Researcher: The surface this nanobody covers is mostly a set of strands on a CheW-like domain-containing protein from candidate division Zixibacteria, with hydrophobic side chains lying among charged ones.

The target is MKQYLCFKVRGHLLGIDISNVIEIMKPESNRLSSLTSESGTFEFQGRTLTAIHLGDVLLGEQVKYDTSNRVLISRLGDLKAGLIVDSAEEILRITDEKINPPDSASTPLNREFLEGYIALEERNIYLVSTEKLQNLVRVS

The starting nanobody is QVQLQESGGGLVQAGGSLRLSCAASGNINSLPAMGWYRQAPGKEREFVAGIKLANIYYADSVKGRFTISRDNAKNTVYLQMNSLKPEDTAVYYCAAEDITGDYLYWGQGTQVTVSS

Predicted structure:
């Protein structure tokens, strides 16, 4: 059984393997500007982490900032980063559904950062690749 | 809405074992965190063990003696309590947190009594 944390970016439903998610963080109101800034980093538990704005990465669009925003503190290979998303939605448990290759999807999402998708009756869930997102983490 | 139902509490002698169960019903696909707290008479409720996303956490006082596990097919979290001590005597509460972090759910509690 596979488990994915499902989240939204600009109306698109995405998933990340839950084994790579350390924390679902609410941005504080006084820190929202630093997560929306061009700094590219933020503080988590005394460490500076890269912020990856998935709206920009996947669609060239800014994440809509309101109280529903979450930062997914995630393992990307040997590195850690925060994935900024519009909302966290649910945990999807997969037993029998097939993961389809990303090249077969009709989607405006940048397939470079997807590992595949799961086709559901009403919508697809696009699975982000932590391996490919790792390439966006600042080496410092 | 999420409802949590504990079971498995009881009376046991020091050095003994108990296994607590907590069955979740309702919108269980939105529960990234489930775990156990306990409250002894006259004391504040304290964390015991939890599963959050893919990670497991224990209070220092129970490390090595208690094991938390989760059966996703049965929507149940378990607490295996071994080498029980009189200081483990408390009401044990199942707790869960929703995906937004805005809602915290509690069970009704189950009594664990460890006699010397």

Modeller: All structures and binding effects here are computed predictions, not measurements. Numbering runs sequentially along each chain, without an antibody scheme. The starting design is our first baseline.

Researcher: Binder Leu53 in CDR2 rests on target Ile18, Val21, Glu23 and Ile24. In CDR3, Ile99 sits against target Leu5, Ile24 and Ala88 through Glu90, and Thr100 has a backbone hydrogen bond to target Arg70. Does L53A/I99N/T100Y strengthen binding?

Modeller: No, predicted binding weakens greatly, and no reliable pose emerges. Removing two hydrophobic anchors may be responsible, though the changes cannot be separated.

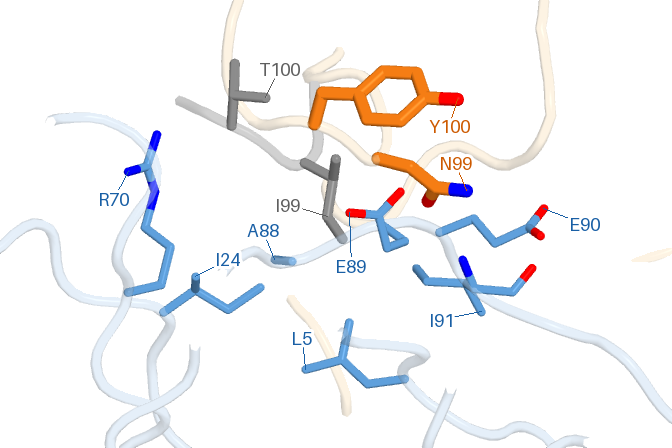
I99N/T100Y overlaid on the baseline pose near target Leu5, Arg70 and Ala88, with old side chains gray, new ones orange and target residues blue. Each close-up shows one of several predicted models, with close polar atoms joined by dashes; a bond that most other predictions lack is treated as absent in the text.

Researcher: In CDR1, Asn29 pairs backbones with target Ile91 and hydrogen-bonds to target Arg93, while Ser30 has no steady contact. CDR3's Gly101 grazes target Lys26. True or false: N29T/S30N/G101Y strengthens binding.

Modeller: False; it is predicted to be far weaker. Its placement is uncertain, so no contacts explain the loss.

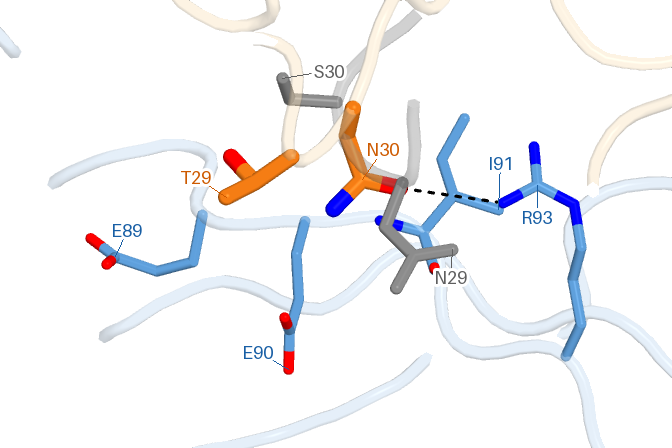
N29T/S30N near target Glu89, Glu90, Ile91 and Arg93.

Researcher: Say we make A54G/T100G/D102T. CDR2's Ala54 touches target Ser19, Thr100 bonds to target Arg70, and CDR3's Asp102 forms a salt bridge with target Lys26. Gain, loss or no real change?

Modeller: A large predicted loss, without a dependable pose. Threonine cannot keep the salt bridge, and two glycines may loosen the loops.

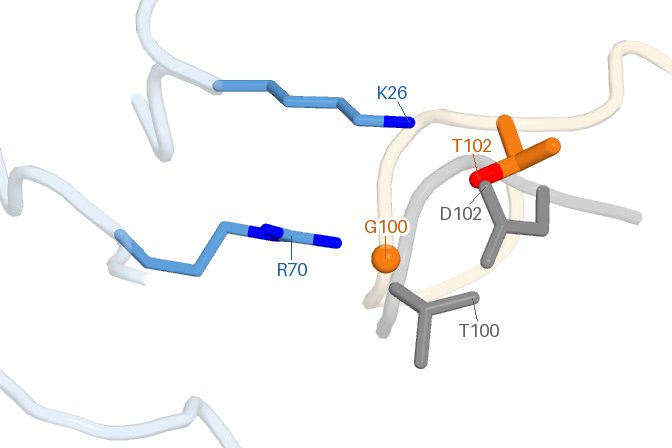
T100G/D102T near target Lys26 and Arg70.

Researcher: CDR1's Leu31 only brushes target Ile91, while Ile99 fills the patch by target Leu5. How does L31I/I99Y compare with the baseline?

Modeller: It falls far short in predicted affinity and finds no convincing position. Tyrosine may be too bulky for that patch.

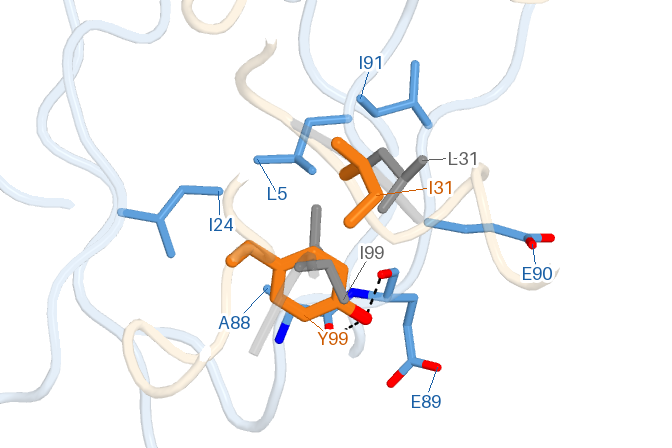
L31I/I99Y near target Leu5, Ile24, Ala88 and Ile91.

Researcher: Evaluate N29W/G101D, replacing the asparagine bonded to target Ile91 and Arg93 and the glycine beside target Lys26: better, worse or equivalent?

Modeller: A much worse binder by prediction, with no trustworthy pose. Tryptophan might crowd the backbone pairing, or position 101 might need glycine's flexibility.

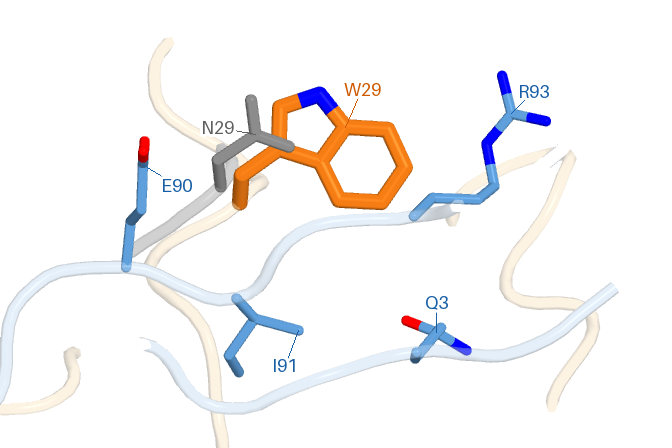
N29W near target Gln3, Glu90, Ile91 and Arg93.

Researcher: CDR1's Pro32 lightly touches target Ile24 and Ile91, Ile99 covers target Leu5, and Gly101 skims target Lys26. Would P32A/I99R/G101L help?

Modeller: Probably not; it looks far worse, and the modelled complex is unresolved. Arginine could be drawn to the target's nearby glutamates, but its length and charge probably suit the hydrophobic patch poorly.

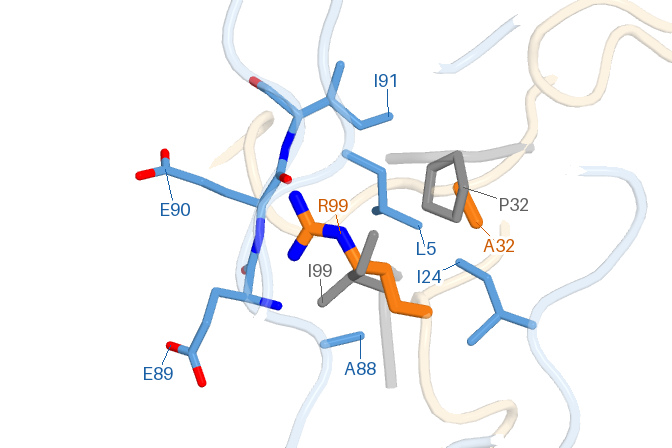
P32A/I99R overlaid on the baseline pose near target Leu5, Ile24, Glu89 and Glu90.

Researcher: Leu53 and Ile99 lie on the target's hydrophobic residues, and Asp102 pairs with its Lys26. Does L53R/I99L/D102E bring stronger binding?

Modeller: No, predicted binding drops sharply, with no settled pose. Putting a charge against target Ile18 and Val21 is one suspect, though the conservative changes could also matter.

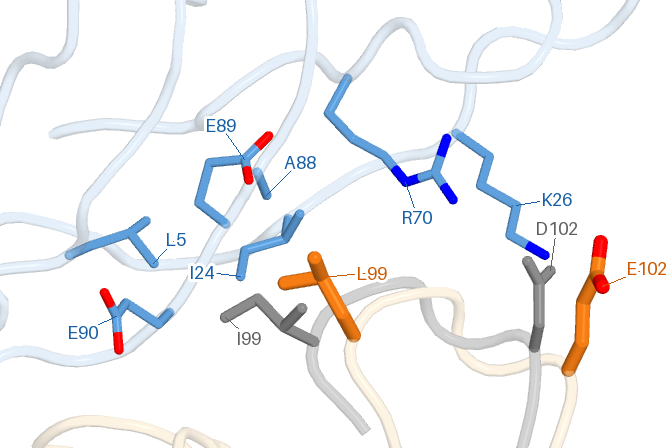
I99L/D102E overlaid on the baseline pose near target Leu5, Lys26 and Arg70.

Researcher: Pro32 grazes target Ile24 and Ile91, and Ile99 contacts target Leu5, Ile24 and Ala88 through Glu90. True or false: P32L/I99V strengthens binding.

Modeller: True, predicted binding improves greatly, and this becomes the baseline. Val99 trades target Ile24 for Ile91, keeping its other partners, while Leu32 just reaches target Ile24. Ala54 gains target Ile18, and Leu53 loses target Glu23 and Ile24. The smaller valine may seat CDR3 better, but replacing proline could also relax CDR1.

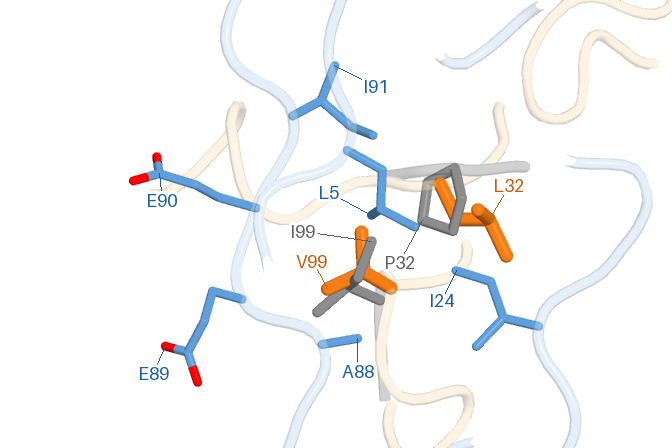
P32L/I99V near target Leu5, Ile24, Ala88 and Ile91.

Researcher: Say we add N29S/V99L/T100N. Asn29 holds target Ile91 and Arg93, Val99 meets target Leu5 and Ala88 through Ile91, and Thr100 bonds to target Arg70. Gain, loss or neither?

Modeller: A predicted loss. Ser29 keeps only the backbone pairing, Leu99 loses target Glu89, and Ala54 leaves target Ile18. Asn100 adds a hydrogen bond to the backbone of target Ala88, and Gly101 bonds to target Lys26, but these apparently cannot compensate.

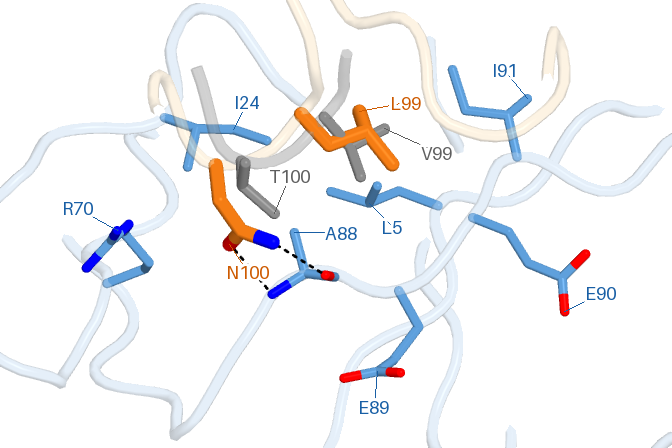
V99L/T100N near target Leu5, Arg70, Ala88 and Glu89.

Researcher: Asn29 and Thr100 still have those bonds, and Ser30 has no steady partner. How does N29S/S30I/T100N compare?

Modeller: It outperforms the baseline in predicted affinity and replaces it. Ser29 hydrogen-bonds to target Glu90 and keeps the backbone pairing, while Ile30 brushes target Glu89 and Glu90. Asn100 keeps the backbone bond to target Arg70, and its amide, both donor and acceptor, links that arginine with the Ala88 backbone beside target Ser87.

Binder Asn55 and Gly101 bond to target Ile22 and Lys26 respectively. Leu53 regains target Glu23, Ala54 loses its contacts, and the binder's own Arg70 no longer sits close to target Arg93. Since the previous trial shared N29S/T100N, the difference lies in keeping Val99, adding Ile30, or both.

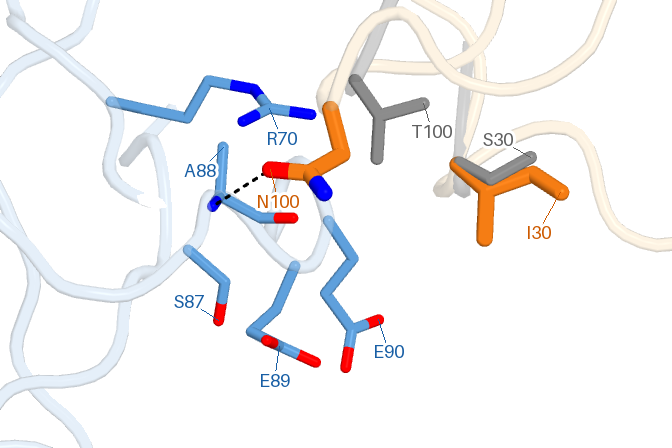
S30I/T100N near target Arg70, Ser87, Ala88 and Glu90.

Researcher: Ser29 bonds to target Glu90 and Ile91, CDR2's Asn55 to the backbone of target Ile22, and Val99 covers the patch by target Leu5. Evaluate S29T/N55D/V99Q.

Modeller: Predicted to be far worse, with no credible pose. Aspartate lacks asparagine's side-chain hydrogen-bond donor, and glutamine puts a polar group on a hydrophobic patch; either could hurt.

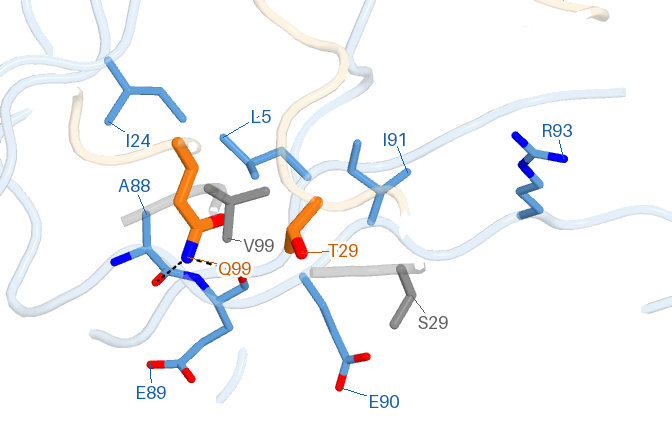
S29T/V99Q near target Leu5, Glu90 and Ile91.

Researcher: Ser29 hydrogen-bonds to target Glu90, and Leu53 lies against target Ile18, Val21 and Glu23. Would S29K/L53Y improve the binder?

Modeller: Probably not; predicted binding is far worse. Lys29 forms a salt bridge with target Glu90 but also approaches the like-charged target Arg123. Tyr53 only grazes target Ile18, Asn55 loses its bond, and Asn100 leaves target Ser87. The ring may fit poorly and unseat CDR2, outweighing the salt bridge.

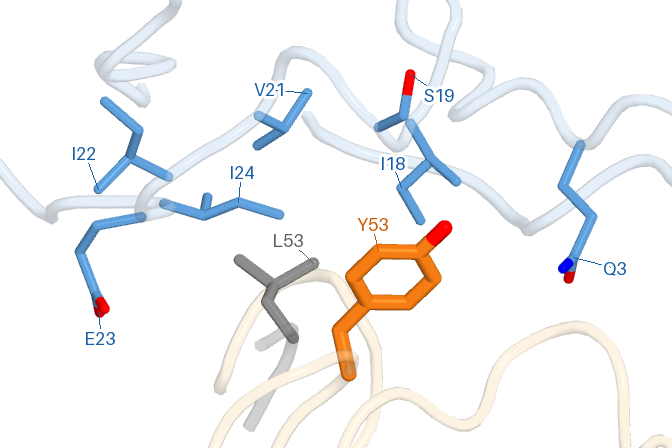
L53Y near target Ile18, Val21, Ile22 and Glu23.

Researcher: Ala54 now has no steady contact, and Val99 meets target Leu5 and Ala88 through Ile91. Does A54L/V99L bind more strongly?

Modeller: No, predicted binding weakens. Leu54 reaches target Ile18 and Ser19, and framework Asn72 bonds to target Arg93. However, Leu99 loses target Glu89, Ser29 loses target Glu90, Leu53 loses target Glu23, and Asn100 loses target Ser87. The larger side chains may shift the binder slightly.

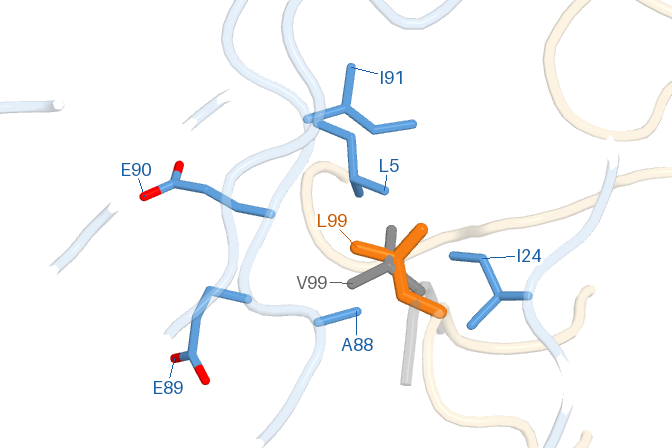
V99L near target Leu5, Ala88, Glu89 and Ile91.

Researcher: CDR1's Ile28 has no steady contact, Ser29 bonds to target Glu90 and Ile91, and Val99 touches both as well. True or false: I28V/S29N/V99I strengthens binding.

Modeller: False; predicted binding gets weaker. Val28 has no steady partner either, Asn29 swaps target Glu90 for Arg93, Ile99 misses target Ile91, and Asn100 loses target Ser87. Restoring these two starting residues seems to loosen the fit.

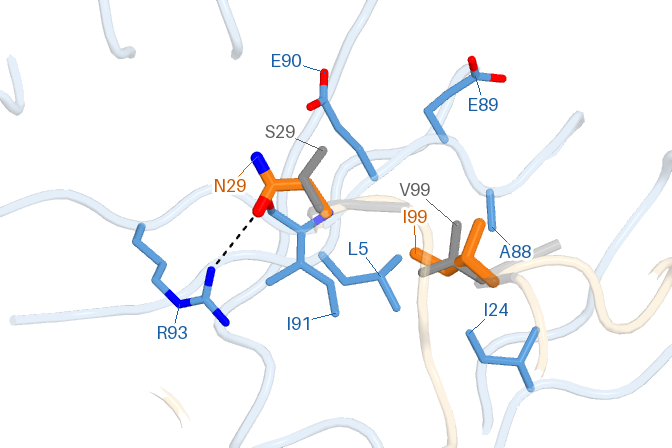
S29N/V99I near target Leu5, Glu90, Ile91 and Arg93.

Researcher: Say we make I28V/V99L, with Ile28 off the target and Val99 on its Leu5 and Ala88 through Ile91. Gain, loss or neither?

Modeller: A predicted loss. Val28 stays clear, and Asn72 bonds to target Arg93, but Leu99, Ser29 and Asn100 again lose target Glu89, Glu90 and Ser87 respectively. That recurrence suggests leucine fits less well than valine, although it never appears alone.

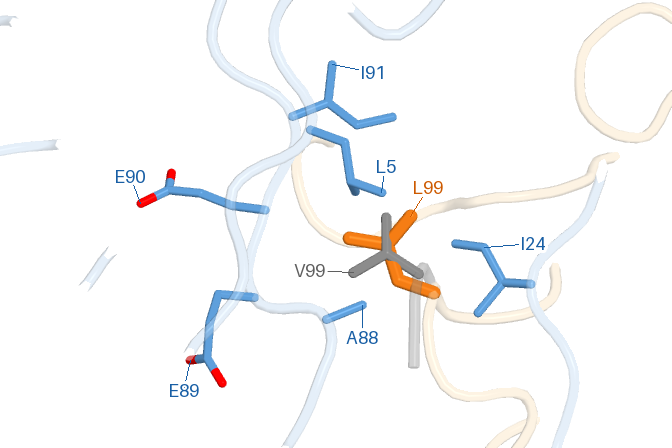
V99L near target Leu5, Glu89, Glu90 and Ile91.

Researcher: Which design comes out best, and what does this target want?

Modeller: The design carrying N29S/S30I/P32L/I99V/T100N has a confidently modelled interface and is predicted to bind far better than the start.

Its sequence is QVQLQESGGGLVQAGGSLRLSCAASGNISILLAMGWYRQAPGKEREFVAGIKLANIYYADSVKGRFTISRDNAKNTVYLQMNSLKPEDTAVYYCAAEDVNGDYLYWGQGTQVTVSS

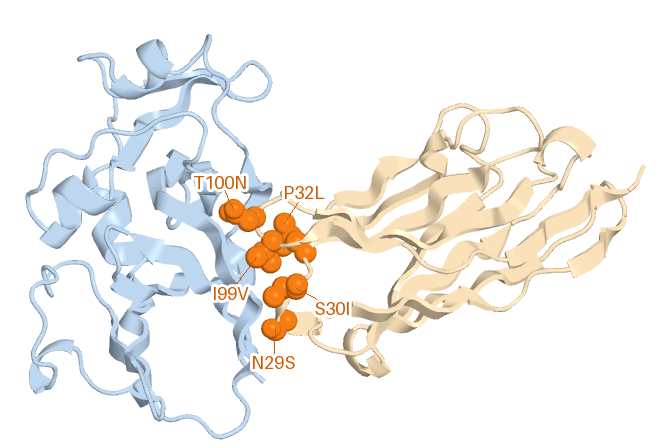
The whole final complex, with the target pale blue, the binder pale orange and changed side chains as orange spheres.

Modeller: The predictions favor compact hydrophobic anchors: valine at binder position 99 against target Leu5 and Ala88 through Ile91, leucine at 53 on target Ile18 and Val21, and leucine at 32 on target Ile24.

Around them, they favor matched polar groups. Binder Ser29 bonds to target Glu90 and Ile91, Asn55 to Ile22, Asn100 to Arg70 and Ala88, and Gly101 to Lys26. Binder Lys52 forms a salt bridge with target Glu23, and Asp102 with target Lys26 and Arg70.

Since changes always came in groups, individual effects are inferred. The predictions argue against larger or polar side chains at binder position 99, against replacing Leu53 or Gly101, and against adding contacts at the cost of the existing fit.